Q: The target is a winged helix-turn-helix domain-containing protein from Ramlibacter, possibly just one domain of it, and the binder is a 67-residue miniprotein.

Target: MKTKHPTRVKLLDSDTGEVIDDGDMVYVPRRLRMKEGWFMAMQDGLAMLAKQPLRGESMRVLLYLMSEMEFENYVRPTHSEIAAALSMQRPNVTRAIRELRERKVLIDGEHGSLRLESSYGWKGKVKSLRDHQQVQQRECEQVARADAEAAMA

Starting design: QILFFERKDDVSVMAFPDPNKPDYYTVVKIDLDEGEIIILDVDRSKLGPGLTLVVNIDGFETEIPFQ

Computed backbone of the complex, before any changes:
Amino acid sequence: MKTKHPTRVKLLDSDTGEVIDDGDMVYVPRRLRMKEGWFMAMQDGLAMLAKQPLRGESMRVLLYLMSEMEFENYVRPTHSEIAAALSMQRPNVTRAIRELRERKVLIDGEHGSLRLESSYGWKGKVKSLRDHQQVQQRECEQVARADAEAAMA
Amino acid sequence: QILFFERKDDVSVMAFPDPNKPDYYTVVKIDLDEGEIIILDVDRSKLGPGLTLVVNIDGFETEIPFQ
Repeated sequence: MKTKHPTRVKLLDSDTGEVIDDGDMVYVPRRLRMKEGWFMAMQDGLAMLAKQPLRGESMRVLLYLMSEMEFENYVRPTHSEIAAALSMQRPNVTRAIRELRERKVLIDGEHGSLRLESSYGWKGKVKSLRDHQQVQQRECEQVARADAEAAMA
Repeated sequence: QILFFERKDDVSVMAFPDPNKPDYYTVVKIDLDEGEIIILDVDRSKLGPGLTLVVNIDGFETEIPFQ
């Protein structure tokens, strides 16, 4: 049992609220972690992705990376690992990754890593997604303001 | 048949009799934010109509009425 608050079970009369049993109920607890291999997919993001004019190999690479995605959307496979897994030539993997980055489907993460852009899906806590999207929104607003100012010049 | 279901934010609680464990009533808390499932098999000998089972799991309290 982790250090979380202990489980408590009691029994009340539904009509009066009188406590019938407090703490003497027999129960058998189990705590399970959710099984691996899932992430939250965004329906609007999937629709946007389907409309992207991506090469077929780029879509294959993307699907593989989504299947291997770590918490907070980090993608760890190297170009060589992707090539081996998908039976692709390494230069074609590099080209696919470049296309995915150019279209902002993959974005930069910390320490030179890559992440799936969160509008397409999310692997992690919901609170962490909200925090990530708030930072991303502020960055997009700064870029849009700079572009508008440049266009006016 | 599911006899109880409740959701608040990222936490869901359901409760049902488990045909594979006839001496128990099963309460399941699903916490999507923490990525955990907590299962309690509660001895059903004291449960019955007109009673309410109150379960507190990790500070999350749920009241399960029996009809």

How does the binder sit?

A: Every structure and binding outcome here is computed, and none is measured. The binder's fourth strand, around G35 to D43, forms backbone hydrogen bonds along target V26 to M34. Its fifth strand, G50 to N56, does the same along target R8 to S14. Binder E34, E36, K46 and D58 add salt bridges.

Q: Binder loop residue E34 forms a salt bridge with target K125, while fifth-strand L51 touches target L11 and hydrogen-bonds to S14. Do E34D and L51N together strengthen, weaken or preserve binding?

A: They weaken it, by this estimate, and the binder has no dependable placement. Shortening the acid or removing leucine's nonpolar contact could be responsible.

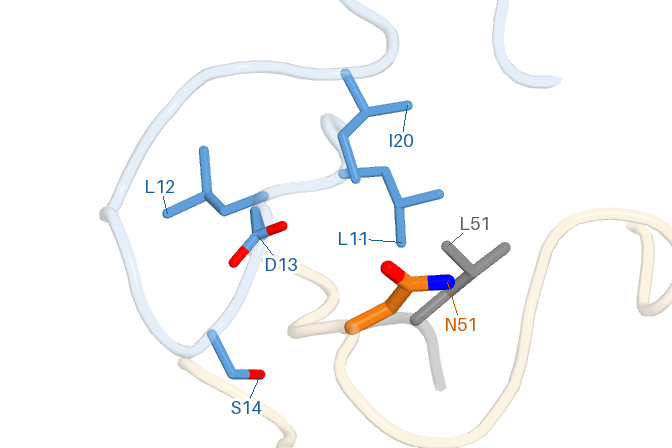
L51N near target L11, S14 and I20, with the old side chain gray, the new one orange and target residues blue. The close-ups each come from a single predicted structure, whose polar contacts are dashed; some don't hold up in repeat predictions, and the text doesn't count them.

Q: Binder L53, on the same strand, also rests against target L11. How does L53A affect recognition?

A: Recognition is predicted to suffer, with the binding position now uncertain. Alanine's lone methyl group probably leaves a gap beside the paired strands.

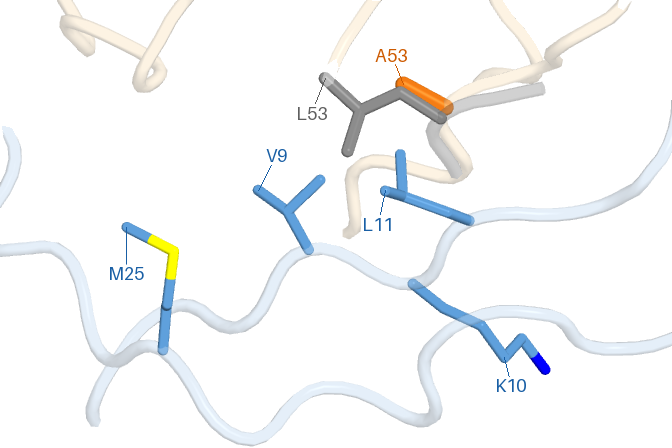
L53A with target V9, K10, L11 and M25.

Q: Next along, binder V54 pairs its backbone with target K10 and touches K10 and L12. Gain, loss or no change from V54T?

A: A predicted loss, with no clear docking arrangement. Threonine has nearly valine's shape but trades a methyl for a hydroxyl, which suggests this spot prefers a nonpolar surface.

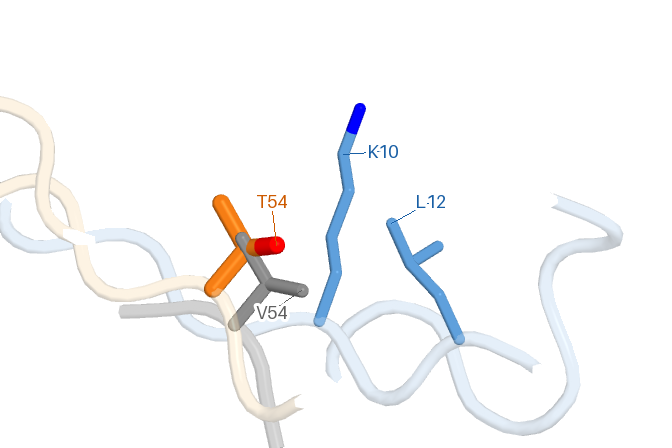
V54T beside target K10 and L12.

Q: Would changing both neighbours, with L53W and V54E, hurt their hold on target K10, L11 and L12?

A: Yes, it's predicted to hurt, and the complex is again ill-defined. Tryptophan may be too bulky, or glutamate too polar beside target L12 despite the nearby lysine.

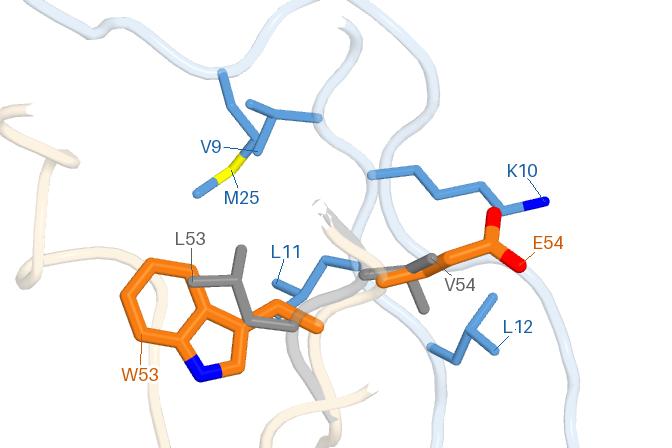
L53W and V54E laid onto the earlier design's pose, with target V9 through L12 and M25.

Q: Binder D31, on the third strand, grazes target M34, and G50 hydrogen-bonds through its backbone to target S14. Which direction does binding move with D31L and G50S?

A: Downward, in the prediction, with no trustworthy placement. Glycine may allow a backbone shape that serine resists, though D31L could equally be the cause.

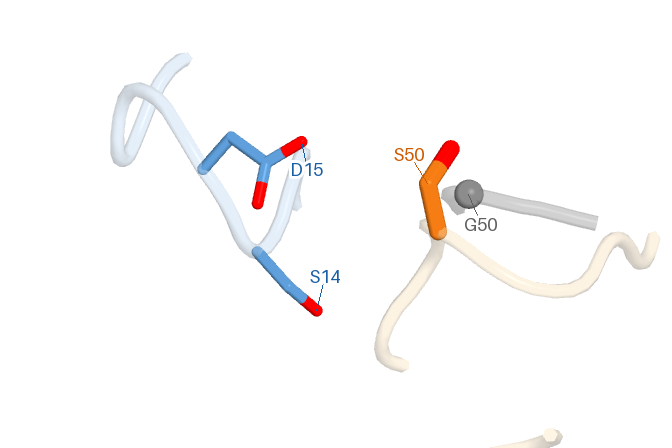
G50S near target S14 and D15.

Q: On the binder's fourth strand, I39 and D41 pair with target R30 and V28, and L40 lies against target T7, Y27 and P29. How does a variant with I39L, L40F and D41V compare with the running best?

A: It probably underperforms, and where it sits is unresolved. Reshaping three consecutive residues may disturb the strand pairing, but none can be singled out.

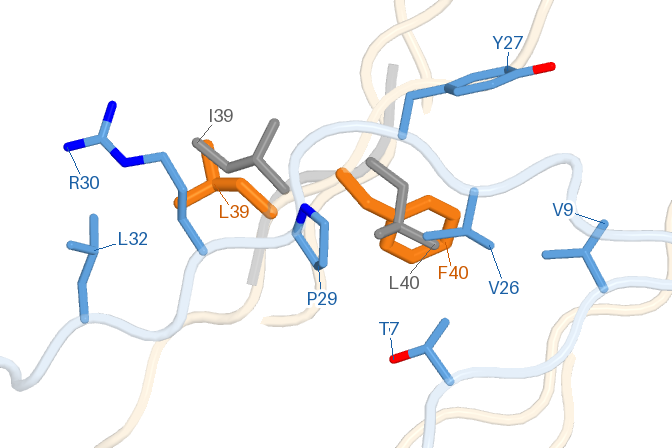
I39L and L40F among target T7, Y27, P29 and R30.

Q: Binder D10, in a loop, touches target V126. What is your best estimate for D10E?

A: Binding is preserved, by this estimate. Glutamate keeps the charge and the V126 contact, so the extra length seems unimportant. The starting design remains the running best.

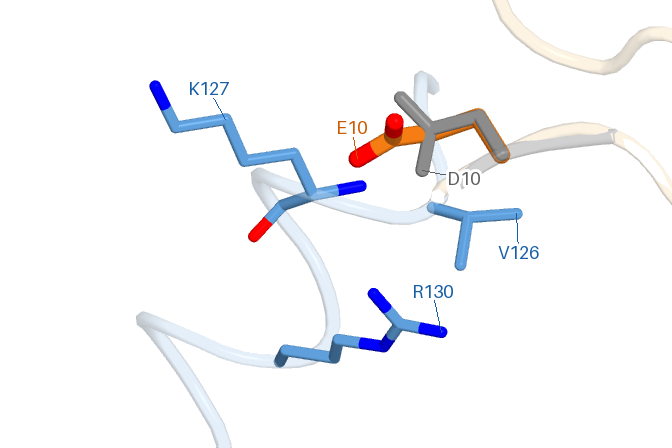
D10E near target V126, K127 and R130, with the old binder laid onto the new pose.

Q: Binder V42, on the fourth strand, only brushes target M25, V26 and Y27. What does V42I do to recognition?

A: Predicted recognition improves, and this variant becomes the running best. Isoleucine settles against target V9 and Y27. Its extra carbon probably fills spare room while keeping the branched shape that suits a strand.

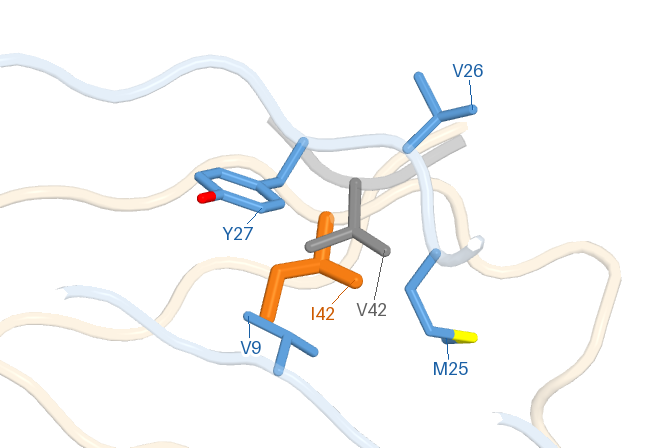
V42I among target V9, M25, V26 and Y27.

Q: Binder S12, on the second strand, has no lasting target contact, loop residue K21 lies near the like-charged target R30, and fourth-strand I38 leans on target R31. Gain, loss or no change from S12T, K21M and I38V?

A: A computed loss. V38 still touches R31, and neither T12 nor M21 engages the target steadily. Removing a likely repulsion ought to help, so the contacts don't explain this.

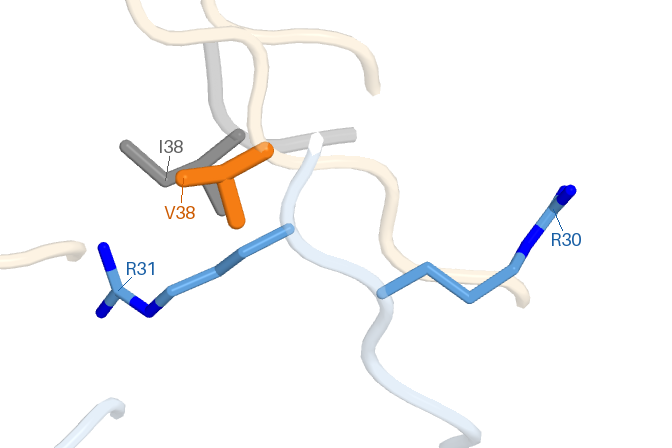
I38V beside target R30 and R31.

Q: On the same strand, binder E36 forms salt bridges with target R31 and R33, while I39 and D43 pair with and touch target R30 and V26. Would E36D, I39F and D43F hurt?

A: Yes, they're expected to. D36 keeps both bridges and F39 adds contact with target L32, but F43 now pairs with target M25, and binder D41 with Y27 instead of V28. Binder L40 and I42 both lose target Y27. The pairing slips by one residue here, perhaps to accommodate the new rings.

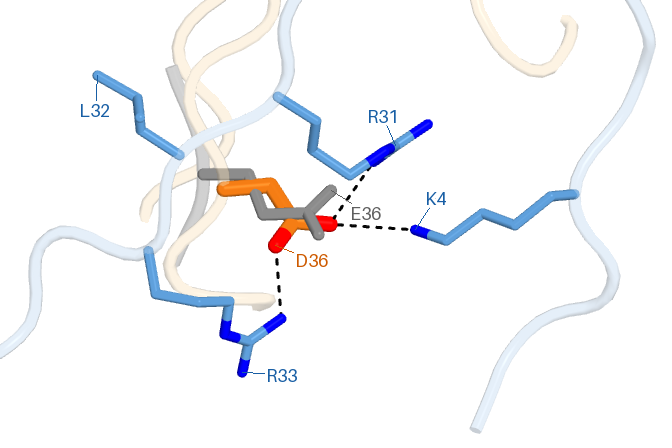
E36D with target K4, R31, L32 and R33.

Q: Which direction does binding move with I38V alone, at the contact with target R31?

A: Nowhere; the prediction stays flat. Valine keeps that contact, so the earlier three-way loss more likely comes from S12T, K21M or the combination.

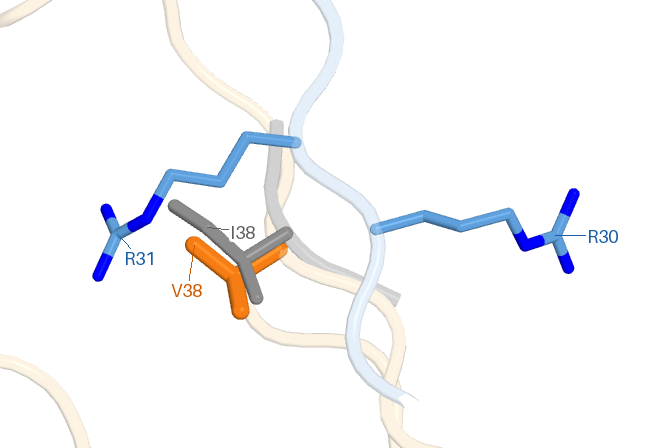
I38V on its own, next to target R30 and R31.

Q: Binder D10 touches target V126, and L51 meets target L11 and S14. Evaluate D10G with L51E against the running best.

A: It probably underperforms by a wide margin, with no reliable placement. Glycine may loosen the loop, or a charge beside L11 may be costly in this setting.

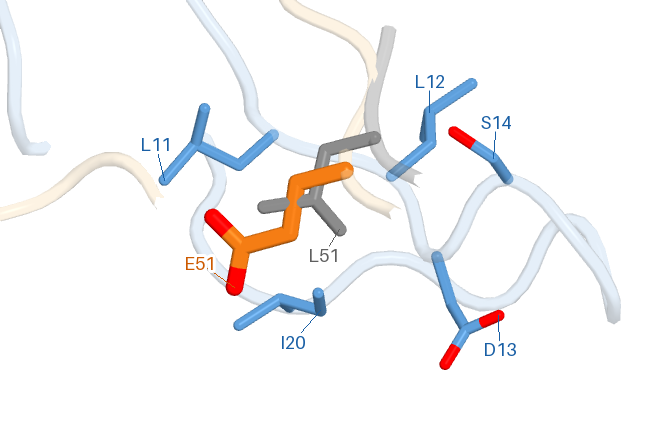
L51E, from the variant with D10G, near target L11, S14 and I20.

Q: Binder I2, near the chain's start, makes no steady target contact. Does I2V with L51E, again beside target L11, strengthen, weaken or preserve binding?

A: It weakens binding greatly, by this estimate, and the arrangement is uncertain. L51E is common to both of these setbacks, but neither tests it alone.

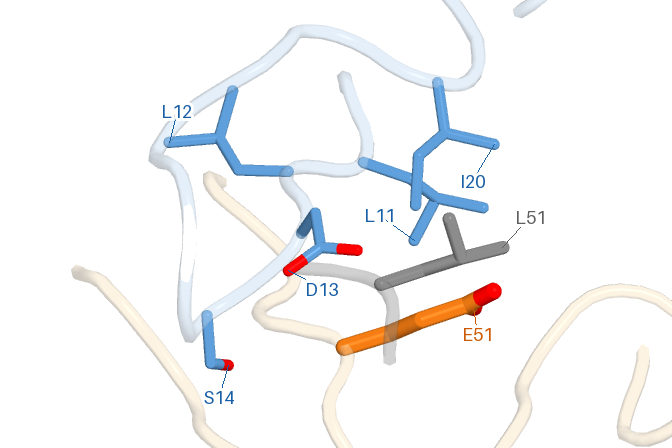
L51E, from the variant with I2V, near target L11, S14 and I20.

Q: Binder loop prolines P17 and P19 also lack steady target contacts. How do P17L and P19E, with L51E at the L11 contact, affect recognition?

A: Recognition improves in the prediction, and all three join the running best. The binder shifts: E19 forms a salt bridge with target R55, L17 grazes G56, and E51 touches L11 and I20 while keeping its bond to S14. Binder Q1 pairs with target L54 and I2 meets A50 and M59, though I39 loses its side-chain contact with R30.

Removing the prolines may free the loop to approach the target's helical region. No single substitution earns the credit, but glutamate at 51 is evidently tolerable in this company.

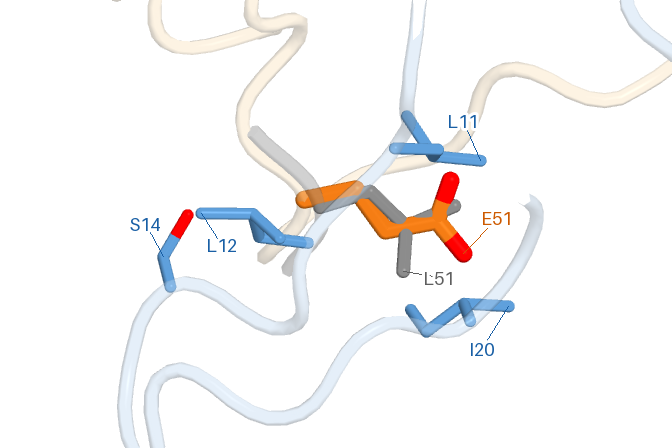
L51E with target L11, L12, S14 and I20, with the old binder laid onto the new pose.

Q: Binder Y25, on the third strand, has no steady target contact, while fifth-strand N56 pairs with and rests on target R8. Gain, loss or no change from Y25L and N56D?

A: A predicted gain, and both are carried forward. D56 keeps only the backbone bond to R8, and L25 stays out of contact. Binder F16 gains target L63 as I39 loses it, and binder R7 loses a hydrogen bond to target Q43. An acid near arginine might help, but no salt bridge appears, so the cause is unclear.

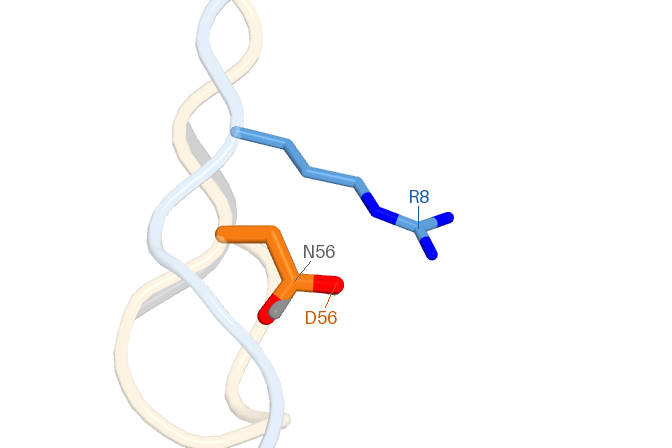
N56D beside target R8.

Q: Binder D41 now both pairs with target V28 and forms a salt bridge with target R60. Would D41E hurt?

A: Yes, it's predicted to hurt badly. E41 keeps the bridge but loses the backbone pairing, and new contacts from binder D18 to target R60 and L53 to L11 don't compensate. Aspartate's shorter reach probably lets both interactions coexist.

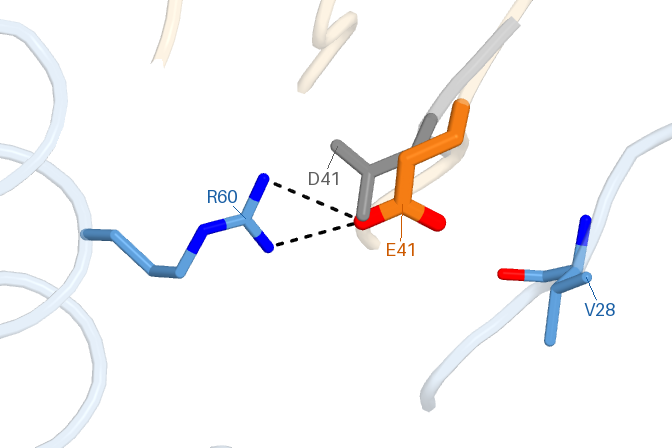
D41E with target V28 and R60.

Q: Binder I2 now rests on target A50 and M59. Which direction does binding move with I2V?

A: Downward, as modelled. Valine keeps A50 but seems too short to reach M59. The salt bridge from binder E19 to target R55 also goes, although binder R7 gains one with target D44.

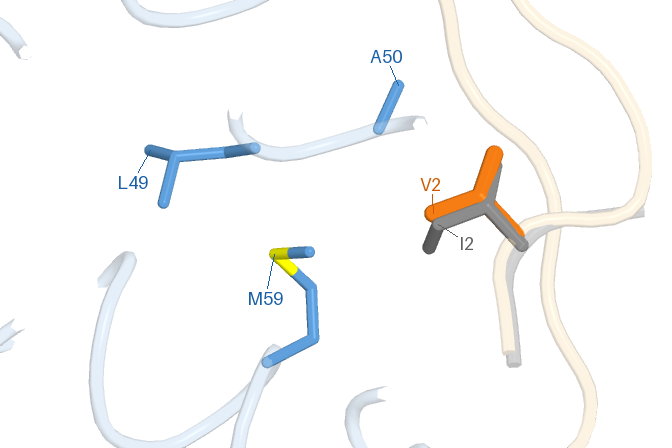
I2V near target L49, A50 and M59.

Q: Binder loop residues E34 and L47 only skim target R33 and L11, respectively. Evaluate E34K with L47I against the running best.

A: It probably underperforms. I47 makes fuller contact with target L11 and M25, while K34 still just skims R33. Placing a positive charge near that arginine may be the cost, though the two effects aren't separated.

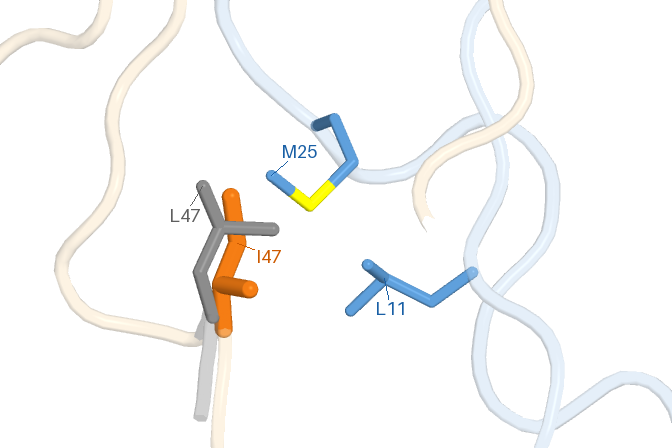
L47I, from the variant with E34K, beside target L11 and M25.

Q: Binder V28, on the third strand, sits against target L63. What is your estimate for V28A together with L47I, at that light L11 contact?

A: Binding weakens greatly, by this estimate. A28 hardly reaches L63. I47 touches L11, but binder E51 loses that contact, I42 loses target Y27, and K46 loses its bridge to target D21. New contacts with target D44 and R60 don't make up for this. A gap at L63 is plausible, but L47I appears in both of these weaker variants and may contribute.

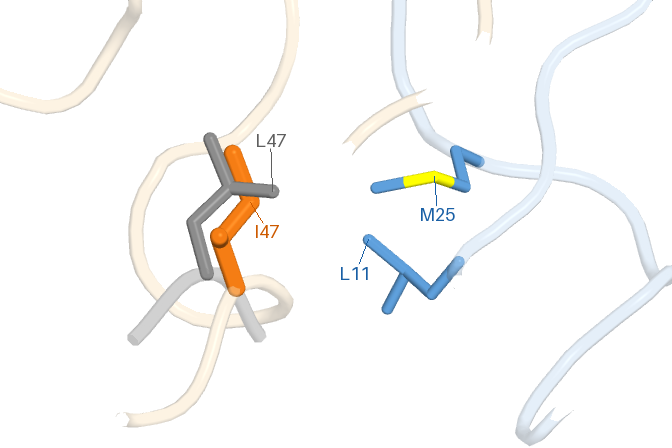
L47I, from the variant with V28A, beside target L11 and M25.

Q: Which design is best overall?

A: The one carrying P17L, P19E, Y25L, V42I, L51E and N56D. Its predicted binding is far better than the start's, and its interface is modelled with confidence.

Final design: QILFFERKDDVSVMAFLDENKPDYLTVVKIDLDEGEIIILDIDRSKLGPGETLVVDIDGFETEIPFQ

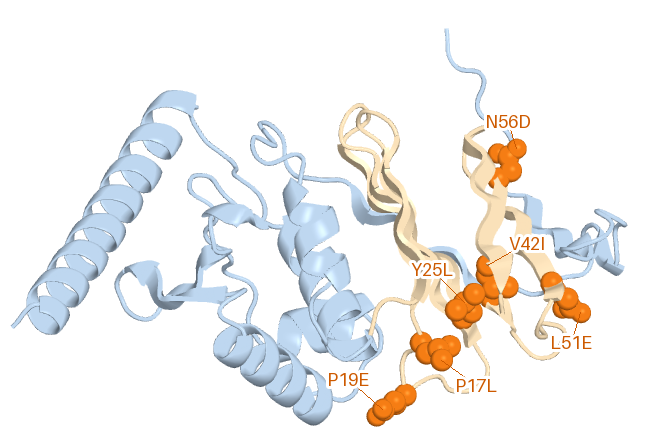
The whole final complex, with the target pale blue, the binder pale orange and side chains that differ from the start as orange spheres.

Q: What does this target want from a binder?

A: The predictions favor two strands paired in register with target R8 to S14 and V26 to M34, supported by nonpolar side chains of the right size. Isoleucine at binder 42 fits target V9 and Y27, leucine at 53 does better than alanine, and valine at 54 does better than threonine. Position 38 accepts isoleucine or valine.

They also favor hydrophobic cover for the target's helical patch around L46, A50, M59 and L63, supplied by binder I2, F5, M14, F16, V28 and I30. Of these, only I2 is tested alone, and it outdoes valine. Acids face the target's arginines: binder E19 at R55, E36 at R31 and R33, and D41 at R60, where the short aspartate is strongly preferred.

The predictions argue against shrinking well-fitted hydrophobic side chains, lengthening D41 or disturbing the strand register. Bulky aromatics on the pairing strands appear only in weaker variants, though never alone. Position 51 depends on context, since glutamate there features in both large predicted losses and the best design.